# Binding an exposed strand on a Bacillus structural protein

An exposed β-strand offers backbone hydrogen bonds that water already satisfies, so a binder must match their geometry while fitting its side chains to the surrounding surface. Here that surface mixes nonpolar residues with polar loops. The target is a structural protein from Bacillus, possibly one domain of it, and the binder is a 77-residue minibinder. The structures and binding outcomes described here are all computed predictions, not measurements.

Target sequence: MVVAIQNHNDYICGPNLIPQRKVEGKWVTIKTNSPNPLNPAEKKYDEFSIKESLGNKKGTYRFKVEVESYDKHGNHVETVGTFYTSEFYIK

Starting binder: SLDEFERHLLVIVPSPKPSGRPVFLSAALQFDDGEPSLHIVEYDGGRIRRRVIPLPPDVTRAEIERIVDAERRRLVQ

Computed backbone of the complex, before any changes:
Amino acid sequence: MVVAIQNHNDYICGPNLIPQRKVEGKWVTIKTNSPNPLNPAEKKYDEFSIKESLGNKKGTYRFKVEVESYDKHGNHVETVGTFYTSEFYIK
Amino acid sequence: SLDEFERHLLVIVPSPKPSGRPVFLSAALQFDDGEPSLHIVEYDGGRIRRRVIPLPPDVTRAEIERIVDAERRRLVQ
Repeated sequence: MVVAIQNHNDYICGPNLIPQRKVEGKWVTIKTNSPNPLNPAEKKYDEFSIKESLGNKKGTYRFKVEVESYDKHGNHVETVGTFYTSEFYIK
Repeated sequence: SLDEFERHLLVIVPSPKPSGRPVFLSAALQFDDGEPSLHIVEYDGGRIRRRVIPLPPDVTRAEIERIVDAERRRLVQ
């Protein structure tokens, strides 16, 4: 899975993509991740290995997205938003 | 057309509004019975809007990115 991330803000920010699997009707976090801070206008492509990151398990998945902001020195300032991606399926 | 790795593309675009309150957009490429579609979730201050945009089978990464950027610009106007 390829993830494209782009910062269209005029400050340093980026997402923490937290993978979740639906287990018995509940969303379970598969692993903890780290934020991907990006400079203004910066774009990054991450290759998200389904086998390595999701354990090669069939199921219904989503990402919880926590967007973090940083000052001009790279120090964390705050979480500016939290949302969830659309569900996707691994067969 | 997309290669095998691009068939699982997710795009995250955090953007500011003119009011200073940030908005967020996610766009995920999905294939239902081999037919591509772009699943969009828009978040604006606790309001969530979900959209599905059907795509041509020969869609490219550049075309998907252009569609996402158009949706981002609409969202932040």

Initially, the binder's first strand runs along the target's N-terminal strand, its second and third strands cover the region around target F83 and T85, and its helix reaches target K43, Y45 and H8. A script chooses the replacements, all in the binder. Each variant is made from, and compared with, the best design so far, called the parent.

## The helix and the paired strand

R61K changes a helix arginine that only grazes target V2 and Y45. Predicted binding is essentially unchanged, and the parent stays. K61 still brushes target Y45, while binder E65 loses its hydrogen bond to that tyrosine, suggesting that this bond contributes little.

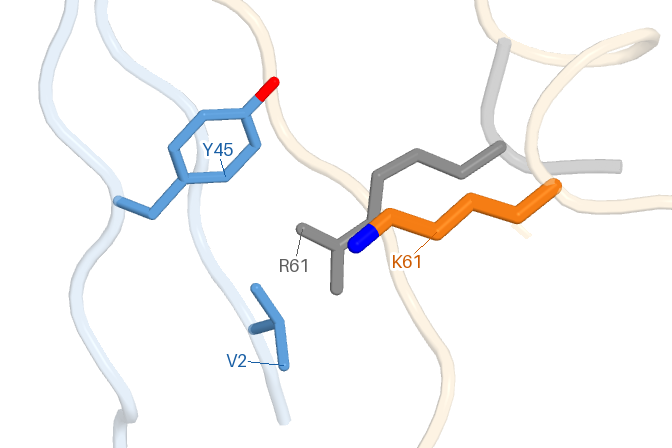
R61K near target V2 and Y45, with the old side chain gray, the new one orange and target residues blue. The close-ups each come from a single predicted structure, whose polar contacts are dashed; only those that persist from model to model count as bonds in the text.

In E6D/P22V/E65R, the original E6 and P22 lightly touch target V2 and V80, respectively, and E65 forms a salt bridge with target K43 and a hydrogen bond with Y45. The variant is predicted to bind more weakly and is dropped. It has no reliable pose. Repulsion between R65 and target K43 is plausible, but the other replacements may contribute.

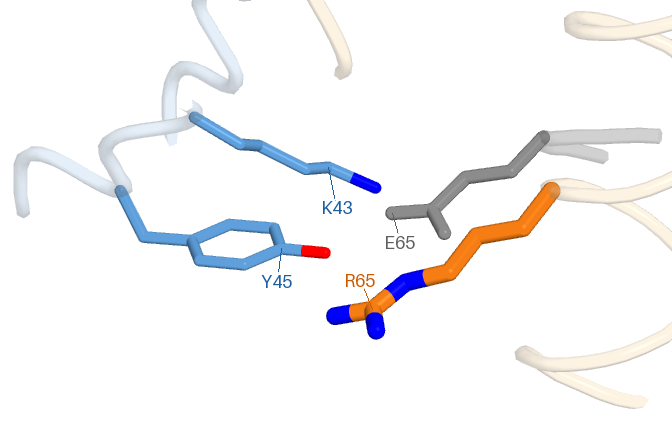
E65R laid onto the parent's pose, beside target K43 and Y45.

I12M/V13N/D69L alters I12, which pairs with the backbone of target Q6 and rests against P15 and F83, along with two neighbors of target H8: V13 in firm contact and D69 in slight contact. The modelled interface deteriorates sharply, so the parent stays. The binder cannot be placed with confidence, leaving no contacts to show which replacement is responsible.

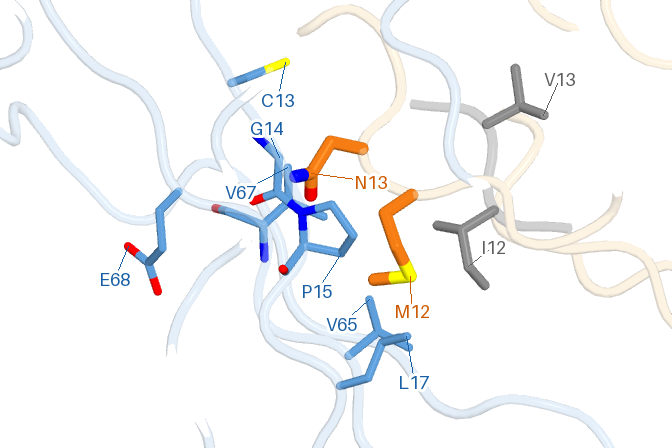
I12M/V13N laid onto the parent's pose, with target C13, G14, P15, L17, V65, V67 and E68.

L9V/L10I/F24L reshapes three nonpolar residues. L9 meets target A4; L10 lies against target V3 and T85 and pairs with A4; F24 covers target V67, V80, G81 and F83. The variant scores level with the parent and is not kept. The pose shifts: I10 only skims target A4, L24 has no stable partner, and binder R7, V9 and V11 gain backbone hydrogen bonds. The new pairing may offset the lost packing.

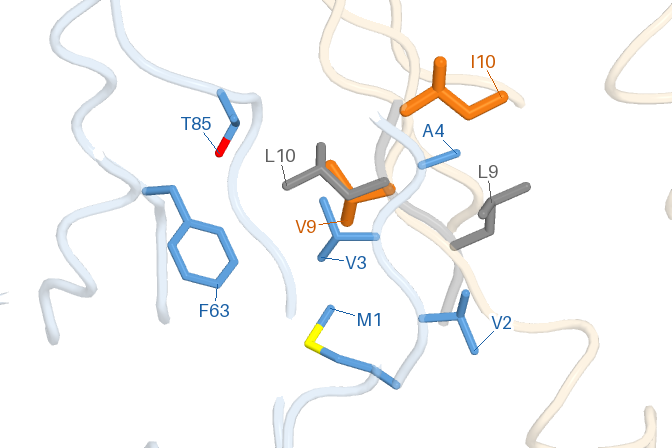
L9V/L10I among target M1, V2, V3, A4, F63 and T85.

## The N-terminal loop and the sheet face

F5R/V11F/A28N replaces F5, which grazes target M1 and V2, V11, which grazes target A4, and A28, which has no lasting contact. This variant is predicted to bind far more tightly and becomes the parent. R5 forms a salt bridge with target E47, F11 settles against A4, and N28 lightly meets S86, E87 and F88. Binder L10 and I12 also gain packing, and P14 gains a backbone bond to target H8. Charge pairing and a better-seated strand could both help, but no replacement is tested alone.

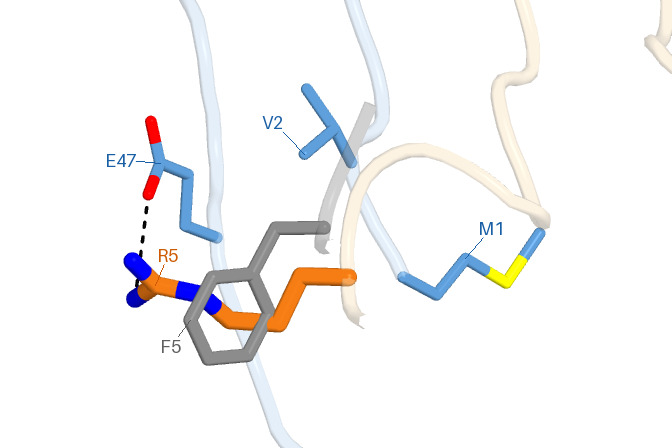
F5R with target M1, V2 and E47.

L10A/I12R/Q30M changes two residues that pair with the target strand: L10, whose side chain now meets target M1, V3, F63 and T85, and I12, which meets I5, P15, L17 and V65. Binder Q30 bonds to the backbone of target E87 and touches F88. The result is a much poorer predicted binder and is discarded. No dependable pose emerges. Shrinking the leucine and putting a charge among nonpolar residues are both likely costs.

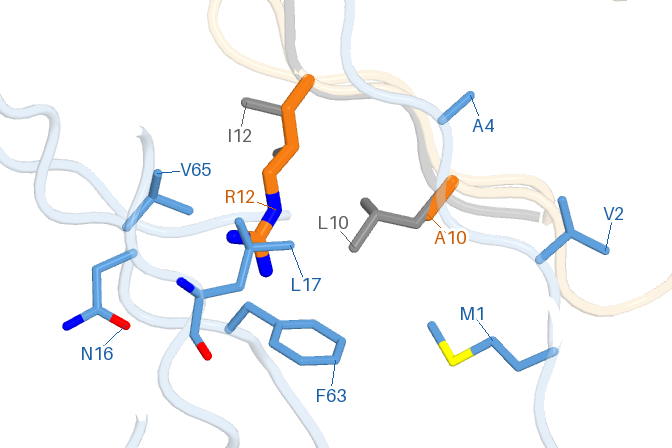
L10A/I12R laid onto the parent's pose, near target M1, V2, A4, N16, L17, F63 and V65.

I12Y/Q30H/V41S changes the same I12 and Q30, plus V41, which leans on target T85 and S86. It scores below the parent, which stays. H30 keeps the bond to target E87 and S41 bonds to S86, but Y12 merely brushes Q6, and binder H8 loses its pairing with target V2. The polar contacts apparently cannot make up for a loosened strand.

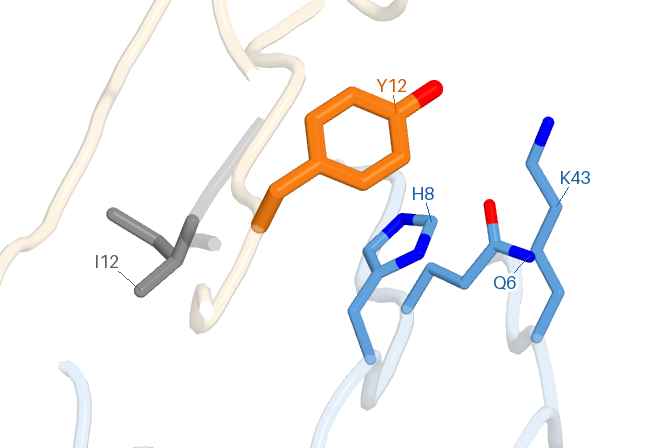
I12Y with target Q6, H8 and K43, the parent laid onto the variant's pose.

## Around the target's H8 loop

L9R/V13T/R72H replaces L9, which lies against target V2, and two residues touching target H8, of which R72 also hydrogen-bonds to it. Predicted binding hardly moves, and the parent is retained. T13 and H72 still contact that histidine, while R9 skims target A4 and Y45. These positions seem tolerant, although contacts gained and lost elsewhere may balance out.

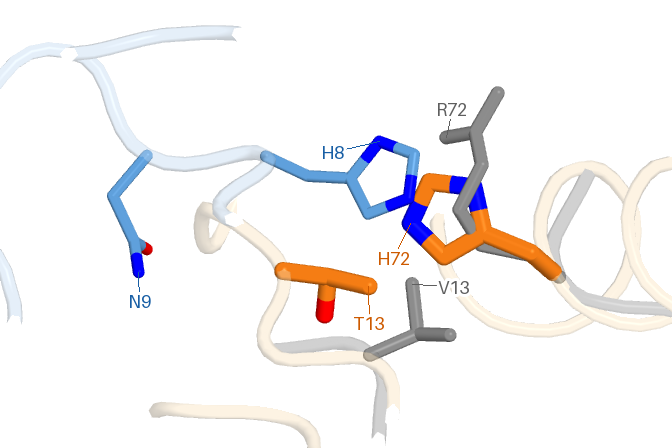
V13T/R72H beside target H8 and N9, the parent laid onto the variant's pose.

L9I/E65A/R72A again changes the neighbor of target V2 and shortens the helix residues that hydrogen-bond to target Y45 and H8. The variant is about as good a predicted binder as the parent and is not adopted. In a shifted pose, I9 grazes target V2, A65 has no steady partner and A72 still touches target H8. The helix's hydrogen bonds appear dispensable, so their loss alone is unlikely to explain the earlier variant containing E65R.

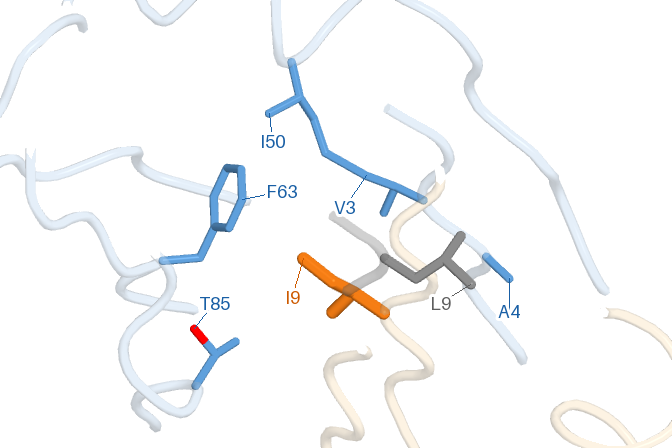
L9I with target V3, A4, I50, F63 and T85, the parent laid onto the variant's pose.

P14L replaces a proline that touches target C13 and pairs with the backbone of target H8. This single replacement is predicted to strengthen binding greatly and is carried forward. L14 keeps those contacts, adds a backbone bond to target Q6 and reaches G14 and V67. Proline lacks an amide hydrogen, so replacing it probably lets the strand pairing extend. The added packing may also help.

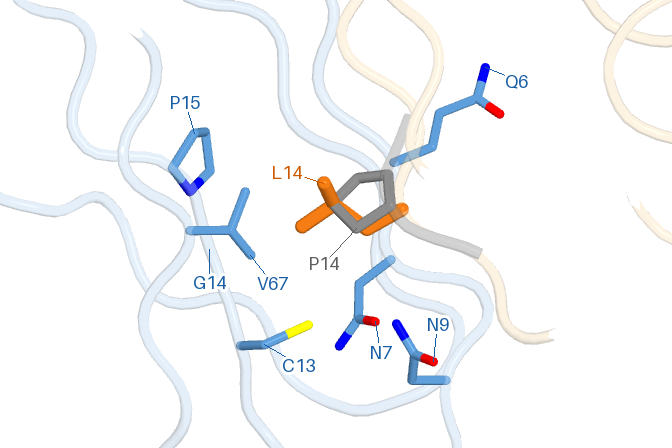
P14L among target Q6, N7, N9, C13, G14, P15 and V67.

F11L/I12Y/L14M changes F11, beside target A4; I12, against target I5, P15 and L17; and L14, against target C13, G14 and V67. The modelled interface deteriorates, and the parent stays. Y12 and M14 keep their backbone bonds and touch more of the target, while L11 only brushes A4 and binder L10 loses target T85. The contacts do not clearly explain the result, though the bulky tyrosine may crowd its neighbor L10.

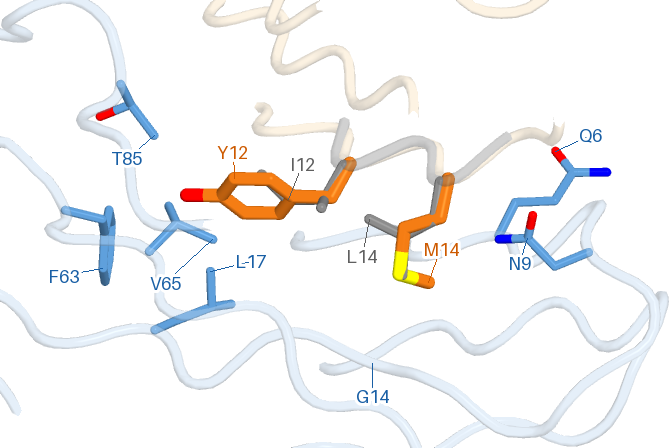
I12Y/L14M with target Q6, N9, G14, L17, F63, V65 and T85.

## The target's F83 patch and the binder's outer surface

F24I/V41N/I48F replaces the ring covering target V67, V80, G81 and F83, the valine beside target T85 and S86, and an isoleucine just reaching target F83. The set is predicted to weaken binding and is dropped. I24 no longer reaches target V80, N41 hydrogen-bonds to S86, and F48 of the binder finds no stable partner. Reduced nonpolar coverage is a possible cause, although F24L was tolerated in an earlier variant whose strand pairing shifted.

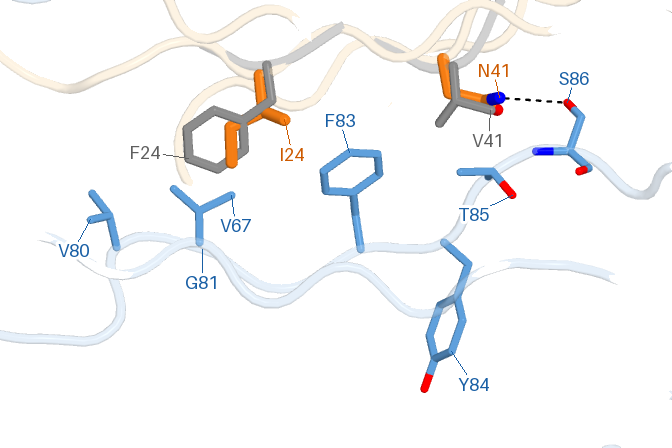
F24I/V41N against target V67, V80, G81, F83, Y84, T85 and S86.

D3S/R51S/R74A removes three charged side chains, none in steady contact with the target. The variant scores above the parent and takes its place. The new residues make no steady contact either, and the only gain is binder R61 resting against target Y45. The contacts offer little explanation; an indirect effect of charge or conformation is possible.

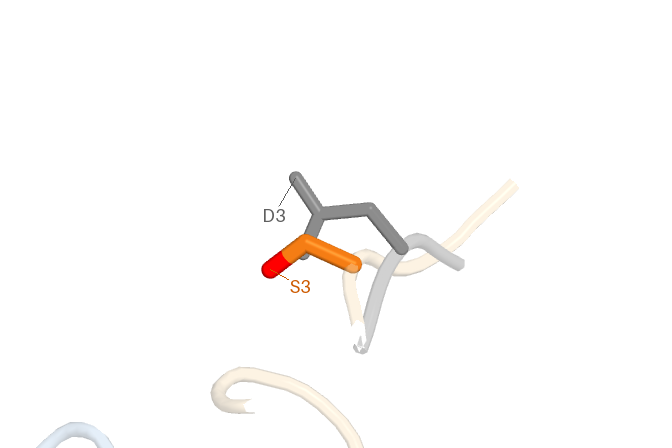
D3S, with no target residue close enough to draw.

## The nonpolar center and the ends of the strand

L10V/P22I/F24H changes L10, nestled among target M1, V3, F63 and T85; P22, beside target V80; and F24, on the target's F83 patch. It is predicted to bind far more weakly and is not kept. V10 retains its backbone bonds but loses its packing, I22 still meets target V80, and H24 touches only V67 and F83. A shorter side chain at 10 and a more polar ring at 24 probably leave nonpolar surface poorly covered.

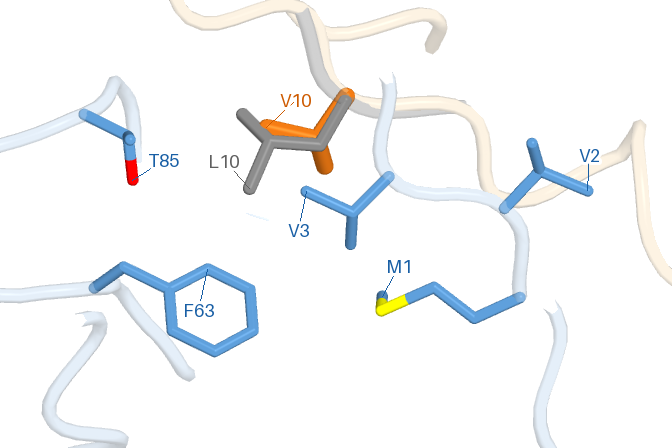
L10V with target M1, V2, V3, F63 and T85.

I12T/L14Y/F24R alters the residues lying against target I5, P15 and L17, against C13, G14 and V67, and across the F83 patch, respectively. The variant scores far below the parent, which stays. Backbone pairing survives, but T12 loses its packing, Y14 shifts to target P15, V67 and F83, and R24 retains only F83. Again, strand pairing seems insufficient without well-fitted nonpolar side chains.

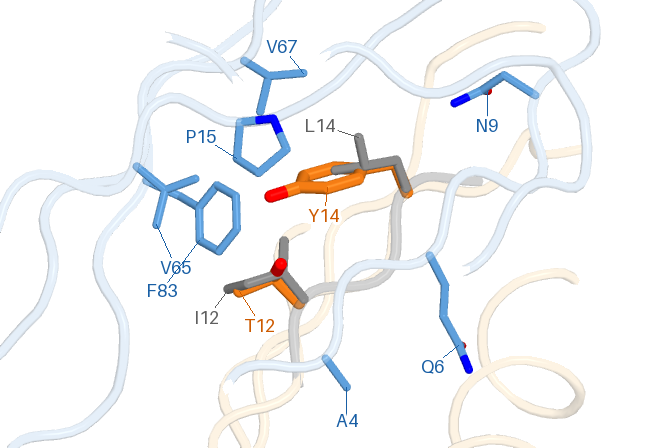
I12T/L14Y with target A4, Q6, N9, P15, V65, V67 and F83.

L14D/P16A/F24Y changes L14 and F24, which share target V67, and P16, which rests on target H8 and N9. The modelled interface is about as good as before, and the parent stays. D14 keeps the backbone bonds and trades its packing for a hydrogen bond to target N9, which A16 just brushes. Y24 preserves most of the ring's contacts and bonds to the backbone of target V80. This fits the idea that a free backbone amide matters at 14, though the new polar bonds may be compensating for lost packing.

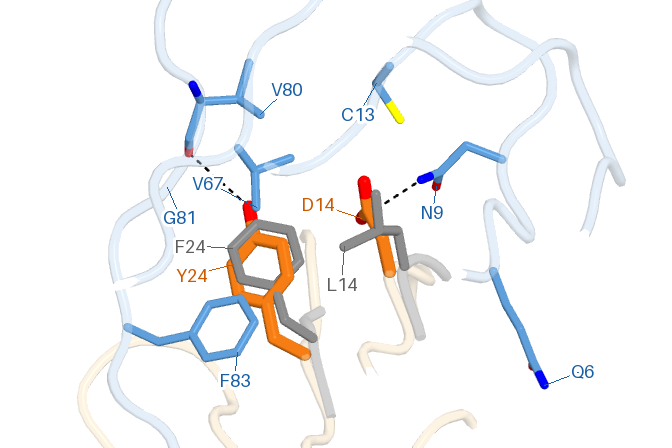
L14D/F24Y with target Q6, N9, C13, V67, V80, G81 and F83.

H8Y replaces the binder histidine that contacts target M1 and I50 and pairs with V2. The variant is a poorer predicted binder and is set aside. Y8 makes the same contacts, so they do not explain the difference.

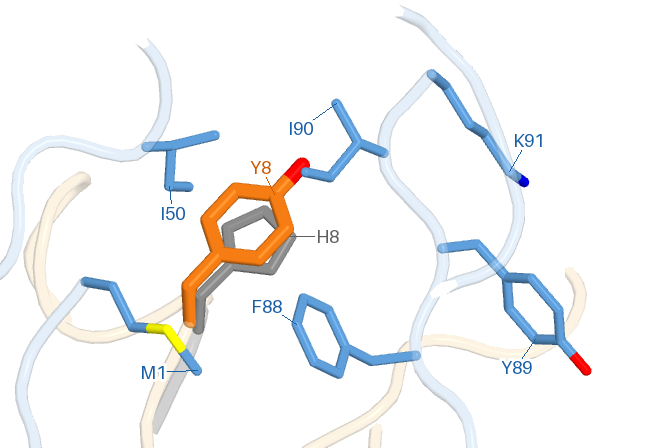
Binder H8Y near target M1, I50, F88, Y89, I90 and K91.

## The whole interface

The best design carries D3S/F5R/V11F/P14L/A28N/R51S/R74A. It is predicted to bind far more tightly than the starting binder, and its interface is modelled with confidence.

Final binder: SLSERERHLLFIVLSPKPSGRPVFLSANLQFDDGEPSLHIVEYDGGRIRRSVIPLPPDVTRAEIERIVDAERRALVQ

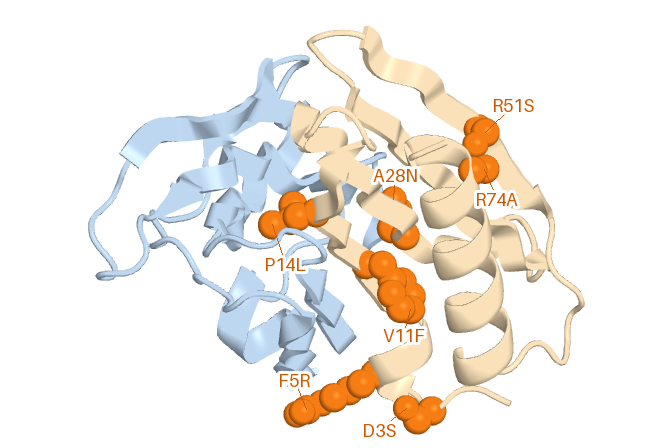
The final complex, with the target pale blue, the binder pale orange and side chains that differ from the start as orange spheres.

The predictions favor a binder whose positions 8, 10, 12 and 14 pair with the backbone of target V2, A4, Q6 and H8. The clearest single preferences are leucine over proline at 14 and histidine over tyrosine at 8. Combined replacements point to leucine at 10, reaching target V3 and F63; isoleucine at 12, against target I5, P15 and L17; and phenylalanine or tyrosine at 24, over target V67 and F83.

Binder R5, F11 and N28 are favored as a group, although R5 ends up against target M1 and F48 without its earlier salt bridge. Small, uncharged residues at 3, 51 and 74 are likewise favored together, while the helix's hydrogen bonds appear optional. The predictions argue against proline at 14 and, with less certainty about individual causes, against shortening 10, placing polar, charged or bulkier residues at 12, and putting histidine or arginine at 24.